The target is an ArnR1-like winged helix-turn-helix domain-containing protein from a Thermoproteota archaeon, possibly just one domain of it.

Target sequence: MRRKYRSQASIILDVLEAMNRDVRITEIMTKANLPYDRLKEILNHLLEKKLVEARKLGDSPLYSITLEGMKVRNELRKLRRLFDELGLTL

The binder is a 126-residue nanobody, with starting sequence: QVQLVESGGGLVQPGGSLRLSCAASGSLFMLLSHGWYRQAPGKQRELVAHITFADKTYYADSVKGRFTISRDNAKNTVYLQMNSLKPEDTAVYYCNENANEEPPLDGGDEGGFLSWGQGTQVTVSS

Modelled complex:
């Protein structure tokens, strides 16, 4: 069977790649190509794991990648590169 | 390279219980999925249980209600609690780390599999 969707790990990497500091959820949605409900669920798990953090500014949260999140993002980048080098898609 | 080490297999009577453990190395454990597959002699490897980074679980129909997959992110360890064991559960059980939200049912060489353990034997016999 052909896979129709990105892998779980690929989606997580795309979310982390969409972040630097104080990013709104709508920007992450666009950059990671995810609908709101799906992204919100993923962000809640990343917040729980302390790979991202949020602060409130006005009426909506701003998201930032943490130091631990950056370390994990680097490891996911390595994994994607390995798959690319083998002619596979993560 | 991530290493996966299974333990907890053995010989048990029908109706008994075993708990398998799979210790994983690597920094991506909490963001990846893990599964248990089993292979009996002369049969294809088959899915037993799968757990996602979000703790969503999947089970083969043959083990639902009897087996429970869980994980401990602090210990980088995945568990399979096996209750009400039957002779047909006899197999080598393999731990797997993978990138998939939904598990491949037969454990084939689809994309997304990252590492396999060496396996642990479970034998259910009177």
């Amino acid at each position: 069977m052909r896979r129709k969707y990105r892998s779980q790990a690929s989606i997580i990497l795309d979310v982390l790649e969409a972040m630097n500091r104080d990013v709104r959820i709508t920007e992450i949605m666009t950059k990671a190509n995810l609908p709101y409900d799906r992204l919100k669920e993923i962000l809640n798990h990343l917040l729980e794991k302390k790979l991202v953090e949020a602060r409130k500014l006005g009426d909506s949260p701003l998201y930032s990648i943490t130091l631990e999140g950056m370390k994990v993002r680097n490891e996911l980048r390595k994994l994607r590169r390995l798959f690319d080098e083998l002619g596979l898609t993560l | 390279q991530v290493q996966l080490v299974e333990s907890g297999g053995g010989l048990v009577q029908p109706g008994g219980s075993l708990r398998l453990s799979c210790a994983a190395s690597g920094s991506l454990f909490m963001l990846l999925s893990h599964g248990w597959y089993r292979q009996a002699p002369g049969k294809q490897r088959e899915l037993v249980a799968h757990i996602t980074f979000a703790d969503k679980t999947y089970y083969a129909d043959s083990v639902k209600g009897r087996f429970t997959i869980s994980r401990d992110n602090a210990k980088n360890t995945v568990y399979l609690q096996m209750n009400s064991l039957k002779p047909e559960d006899t197999a080598v059980y393999y731990c797997n780390e993978n990138a998939n939200e939904e598990p491949p049912l037969d454990g084939g060489d689809e994309g997304g599999f990252l590492s396999w353990g060496q396996g642990t034997q479970v034998t259910v016999s009177s």

The site is largely helical, taking in target Q8, A9 and I12, a stretch from R38 to K49, and another from V72 to F83. Target loops add R3, S7, L51, L88 and L90. Numbering runs sequentially along each chain, without an antibody scheme.

All structures and binding changes here are computed predictions, not measurements. Each mutant carries one or more swaps in the binder and is compared with the incumbent, the best design so far.

## Mutant 1: A99→Q

Binder A99, in CDR3, makes backbone-to-backbone hydrogen bonds with target Q8 and A9. Judged against the starting design, A99→Q confers greatly diminished predicted binding. Glutamine keeps the Q8 bond, hydrogen-bonds to target S7 and lies against S7 and L90, but the A9 bond goes and binder L114 leaves target L79. A long polar side chain probably fits poorly beside these paired backbones.

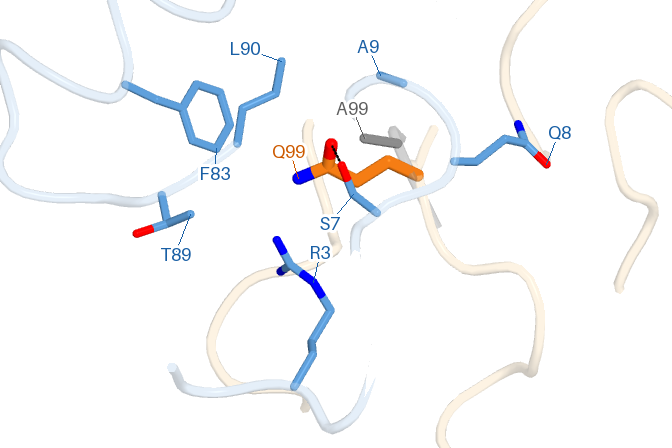
A99→Q near target S7, Q8, A9 and L90, with the old side chain gray, the new one orange and target residues blue. Dashes in these pictures mark polar contacts in a single prediction; the discussion ignores those that don't recur across predictions.

## Mutant 2: N100→R and L114→W

In CDR3, binder N100 hydrogen-bonds to target R3, and binder L114 rests on target L79 and F83. With N100→R and L114→W, the binder is predicted to bind less readily. R100 only grazes target S7 and Q8, and W114 finds no stable contact. Binder F113 takes over L79 and F83, while binder A99 loses its bond to target A9. The loop seems to rearrange, though neither swap can be blamed alone.

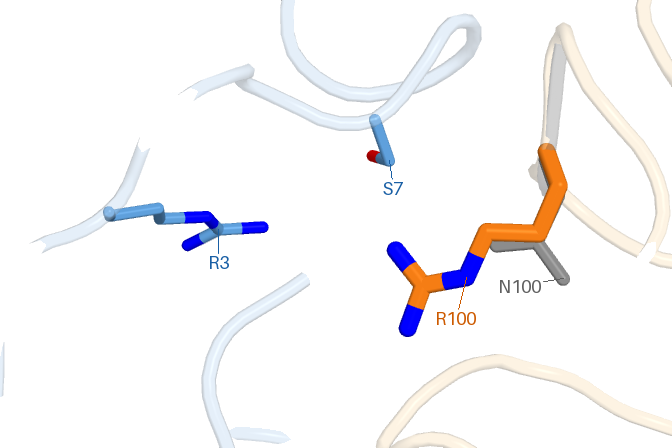
N100→R beside target R3 and S7.

## Mutant 3: G112→L

Binder G112, in CDR3, only brushes target R3 and F83. The modelled consequence of G112→L is that binding worsens. Leucine settles against target R3, but binder A99 loses its backbone bond to target A9. Glycine may permit a loop shape that leucine disfavors.

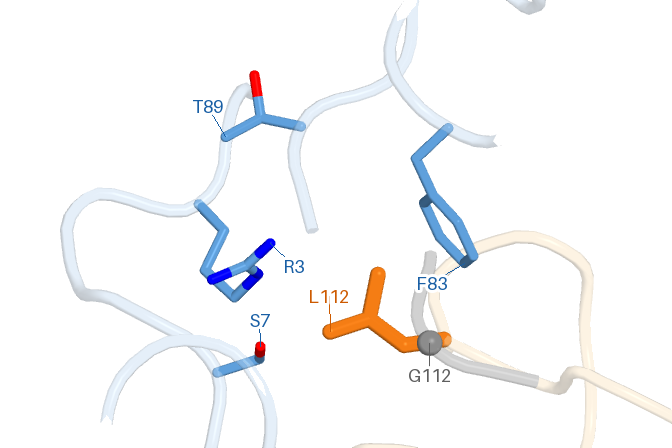
G112→L among target R3, S7, F83 and T89.

## Mutant 4: M30→E

Binder M30, in CDR1, lies against target K49 and L51. The M30→E variant is dropped, with worse predicted binding. Glutamate stays against K49 and forms a salt bridge with it, but lets go of L51. The charge pair apparently does not repay the lost hydrophobic contact.

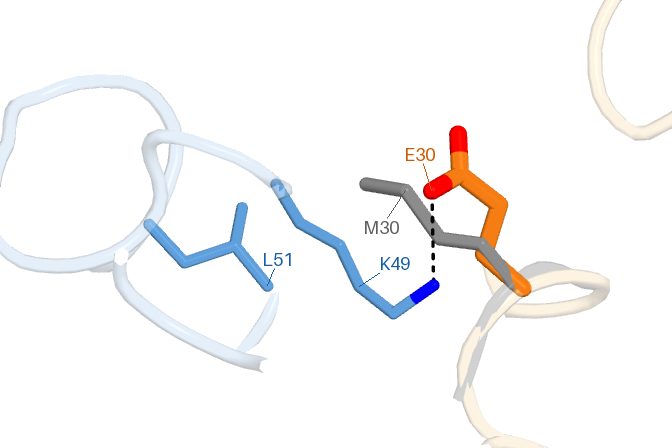
M30→E beside target K49 and L51.

## Mutant 5: S27→A

Binder S27, in CDR1, makes only glancing contact with target V72 and E75. Judged against the incumbent, S27→A confers essentially no change in predicted binding, and serine stays. Alanine skims the same residues, suggesting that the hydroxyl contributes little at this edge of the site.

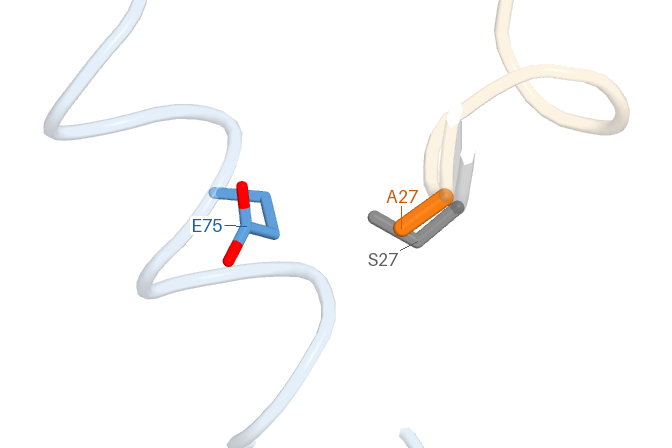
S27→A near target E75.

## Mutant 6: F53→V

Binder F53, in CDR2, presses against target Q8, I12 and H45, and its backbone hydrogen-bonds to target K49. Carrying F53→V, the binder is expected to bind far less readily. The mutant cannot be placed on the target with confidence, so its contacts are unknown. Valine is probably too short to span the helical surface that the ring covers.

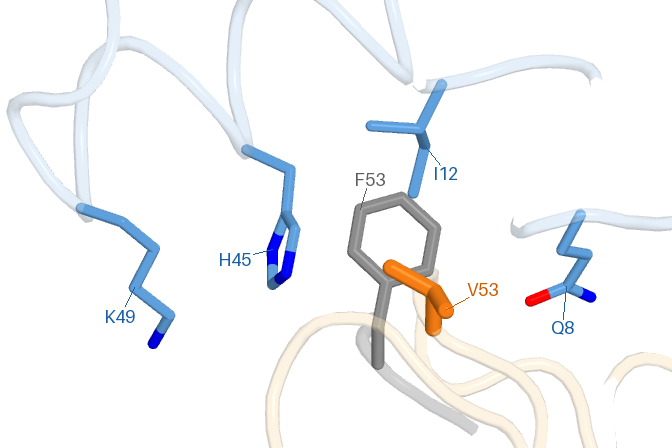
F53→V with target Q8, I12, H45 and K49.

## Mutant 7: A99→V

Binder A99 still pairs its backbone with target Q8 and A9. When the swap is A99→V, predicted binding improves, and this mutant becomes the incumbent. Valine retains the Q8 bond and nestles against target S7, A9 and L90. A compact nonpolar side chain seems to fill space that suits glutamine poorly. The A9 hydrogen bond is gone here too, so its loss alone is unlikely to explain the earlier setbacks.

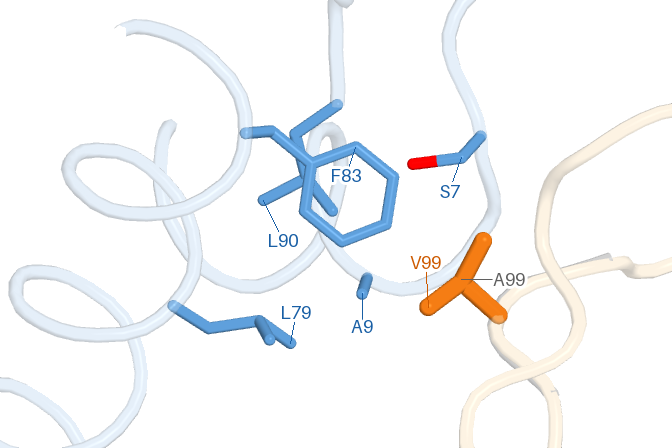
A99→V among target S7, A9, L79, F83 and L90.

## Mutant 8: A54→L

Binder A54, in CDR2, sits against target H45. The A54→L variant is predicted to bind far worse and is set aside. Leucine reaches target E41 and I42 as well as H45, so the penalty comes despite wider contact. Its bulk may keep CDR2 from seating properly on this helix.

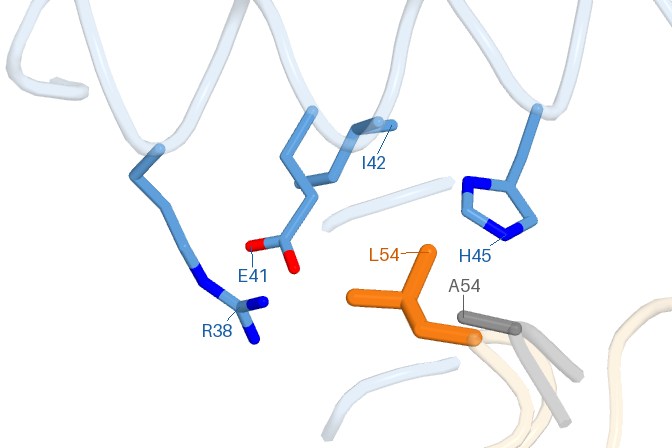
A54→L against target R38, E41, I42 and H45.

## Mutant 9: T52→N and G111→E

Binder T52, in CDR2, grazes target Q8, while binder G111, in CDR3, has no consistent target contact. Judged against the incumbent, T52→N and G111→E together confer improved predicted binding, and both are carried forward. N52 remains on the fringe of Q8. E111 hydrogen-bonds to the backbone of target R3 and rests on target L88. An acid plausibly suits the target's arginine-rich N-terminus, but neither swap is tested alone, so the credit belongs to the pair.

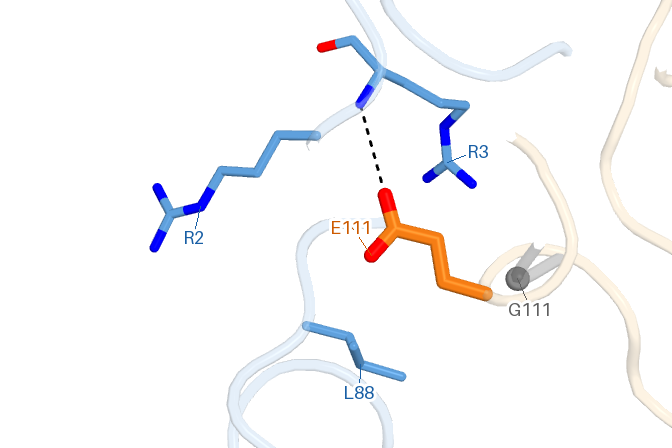
G111→E near target R2, R3 and L88.

## Mutant 10: V99→Y

Binder V99 fits against target S7, A9 and L90 and pairs its backbone with target Q8. With V99→Y, the binder is modelled to bind far less readily. Tyrosine keeps those contacts, reaches target F83 and hydrogen-bonds to the backbone of target T89, but binder E111 comes away from target L88. Taken with glutamine, this suggests a space that takes valine well and larger side chains only at a cost.

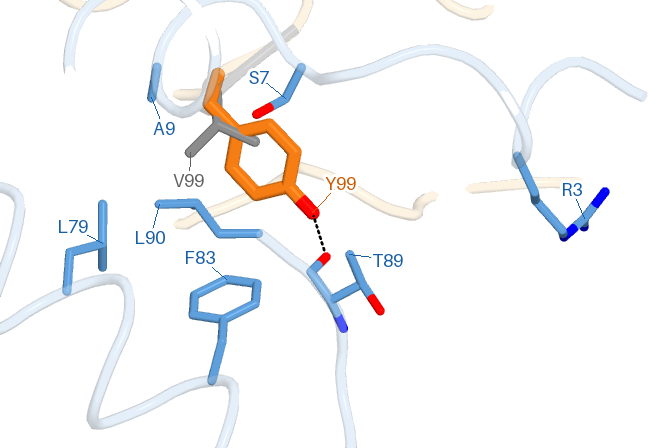
V99→Y among target S7, A9, F83, T89 and L90.

## Mutant 11: E101→D

Binder E101, in CDR3, forms a salt bridge with target R38. The computed effect of E101→D is that binding worsens. Aspartate loses the bridge and merely brushes target Q8. The charge is the same, so the likely problem is reach: the side chain is one methylene shorter.

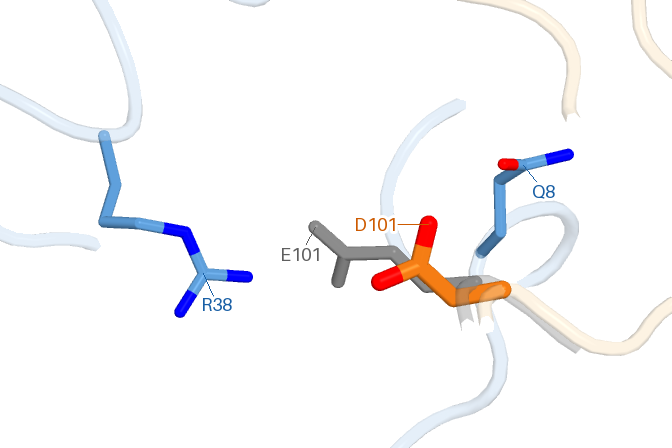
E101→D with target Q8 and R38.

## Mutant 12: M30→D and N100→Q

Binder M30 covers target K49 and L51, and binder N100 by now only skims target R3 and Q8. The variant with M30→D and N100→Q is dropped for worse predicted binding. D30 loses L51 and hardly meets K49, while Q100 grazes target S7 and Q8. This echoes the result with glutamate at position 30, although Q100 may share responsibility.

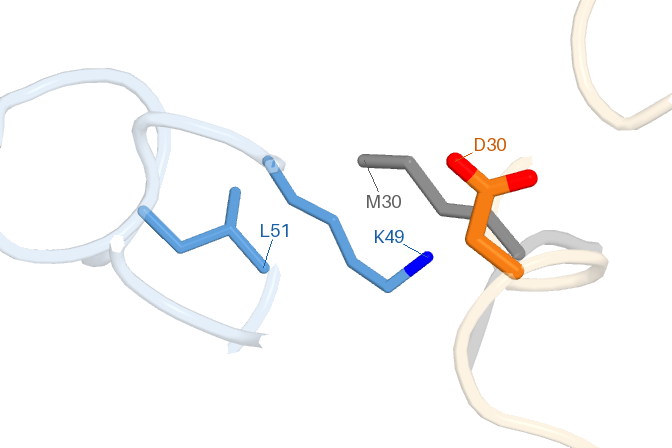
M30→D beside target K49 and L51.

## Mutant 13: L31→V

Binder L31, in CDR1, lies against target I12, L51 and V72, with a backbone hydrogen bond to target Q8. Judged against the incumbent, L31→V confers improved predicted binding, making it the new incumbent. Valine gives up L51 and keeps the rest, and binder F53 gains contact with target L46. The smaller side chain may let the neighboring ring settle further into the hydrophobic surface.

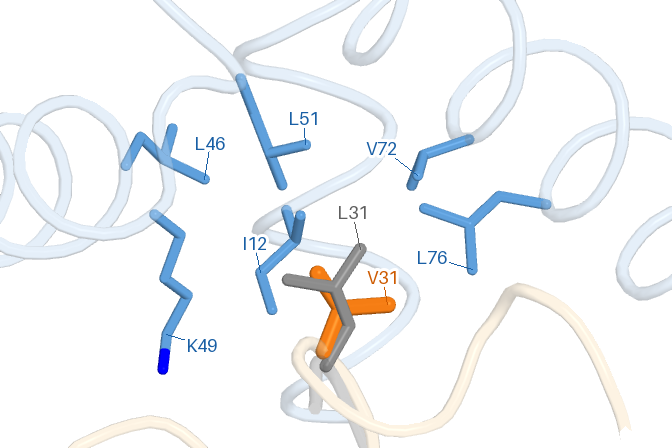
L31→V among target I12, L46, L51 and V72.

## Mutant 14: M30→I

Binder M30 continues to rest on target K49 and L51. With M30→I, the binder is expected to bind about as before, so methionine stays. Isoleucine holds both contacts and adds a backbone hydrogen bond to K49 that brings no evident gain. A nonpolar side chain of similar size appears to be enough.

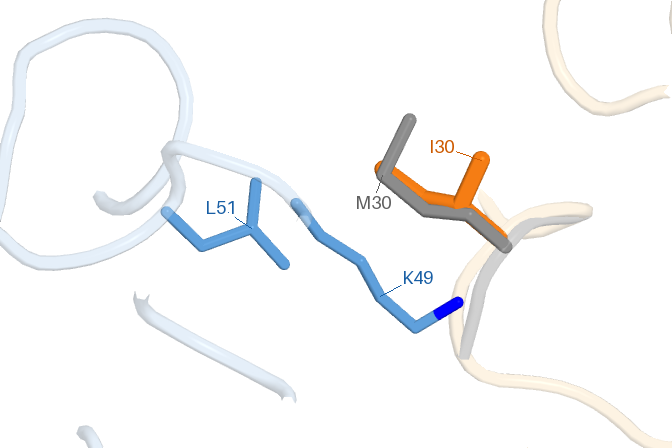
M30→I beside target K49 and L51.

## Mutant 15: N52→R and N100→G

Binder N52 lightly touches target Q8, and binder N100 does the same with target R3 and Q8. Under N52→R and N100→G, predicted binding worsens. Both new residues only skim Q8, and the larger changes lie elsewhere. Binder V31 and F53 lose their backbone bonds to target Q8 and K49, respectively. Binder E101 moves against Q8, and binder D55 comes near the like-charged target E48. The loops probably shift, but the swaps' separate effects are unknown.

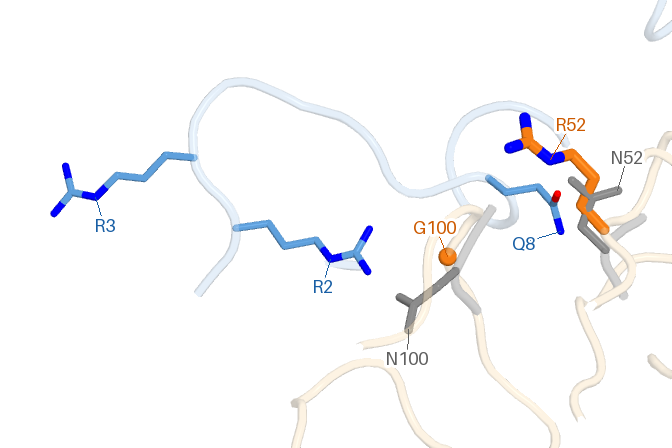
N52→R and N100→G with target R2, R3 and Q8.

## Mutant 16: M30→W

Binder M30 again starts in contact with target K49 and L51. The M30→W variant is predicted to bind far worse and is discarded. Tryptophan meets only K49, and binder F53 loses its backbone bond to that lysine. The ring system is probably too bulky to reach L51 without disturbing its neighbors. Among the mutants at this position, every one that leaves L51 fares worse.

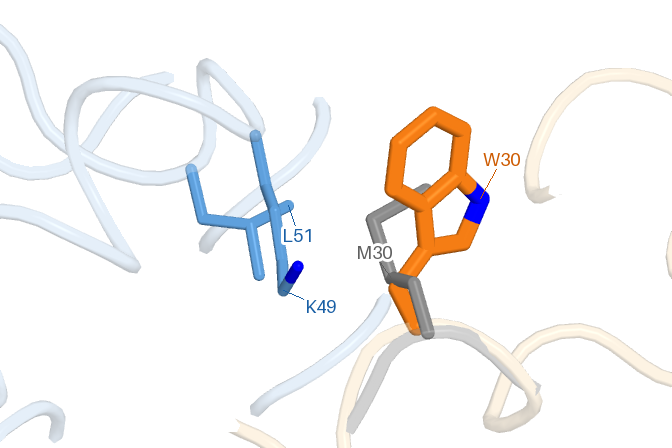
M30→W beside target K49 and L51.

## Mutant 17: S33→N

Binder S33, in CDR1, hydrogen-bonds to target Q8. Judged against the incumbent, S33→N confers diminished predicted binding. Asparagine keeps a bond to Q8, but binder F53 loses its own backbone bond to Q8 and its contact with target L46. Binder V99 trades target S7 for F83, while binder M30 gains a backbone bond to target K49 and binder E101 meets Q8. The larger amide probably crowds the residues gathered around Q8.

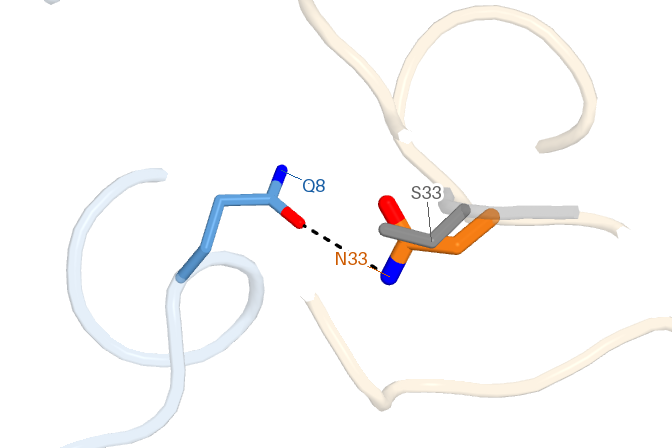
S33→N beside target Q8.

## Mutant 18: A54→G

Binder A54 rests its methyl group on target H45. With A54→G, the binder is modelled to bind much as before, and alanine stays. Glycine scarcely reaches H45, and binder F53 loses its backbone bond to target K49, without an evident penalty. Given the leucine result, staying small seems to matter more here than touching H45.

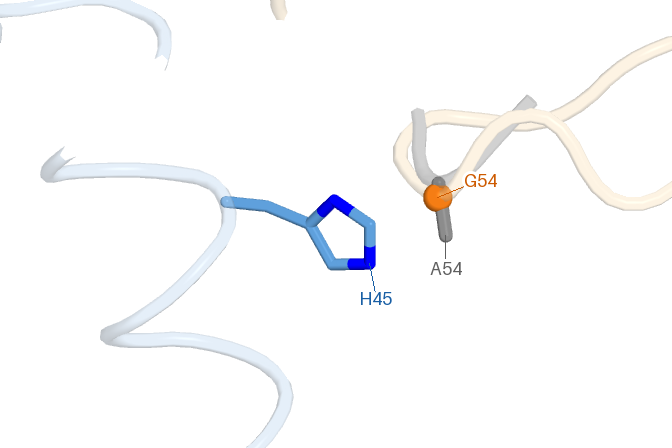
A54→G beside target H45.

## The best design

The overall best is mutant 13, which carries L31→V, T52→N, A99→V and G111→E. Its modelled interface is confident, and it is predicted to bind far better than the starting design.

Final sequence: QVQLVESGGGLVQPGGSLRLSCAASGSLFMVLSHGWYRQAPGKQRELVAHINFADKTYYADSVKGRFTISRDNAKNTVYLQMNSLKPEDTAVYYCNENVNEEPPLDGGDEEGFLSWGQGTQVTVSS

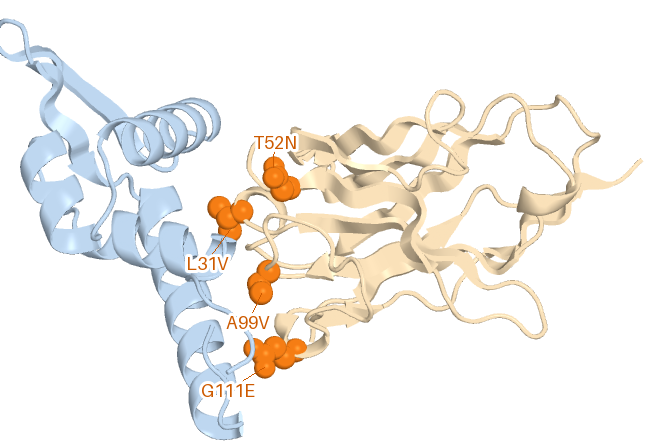
The whole final complex, with the target pale blue, the binder pale orange and side chains that differ from the start as orange spheres.

## What the target wants

The predictions favor a closely fitted hydrophobic core around target Q8, which hydrogen-bonds with binder S33 and the backbones of V31, F53 and V99. Binder position 53 appears to need a large ring to cover target I12, H45 and L46. Valine is the best residue tried at 31, against target I12 and V72, and at 99, against target S7, A9 and L90. Position 30 favors a medium nonpolar side chain, methionine or isoleucine, that reaches target L51. Positions 33 and 54 do best kept small. Binder L28 covers target E75 and L76, and binder L114 covers target L79 and F83, though neither is tested by a single swap.

Around that core, the models favor acids within reach of the target's arginines. Binder position 101 needs the length of glutamate to meet target R38. In the final complex, binder D109 and E111 both form salt bridges with target R3, although their individual worth is untested.

The predictions argue against extra bulk at binder positions 33, 54, 99 and 112, an acid or tryptophan at 30, and shorter side chains at 53 and 101. Added contacts are a poor guide by themselves: leucine at 54 and tyrosine at 99 both touch more of the target, and both are predicted to bind far worse.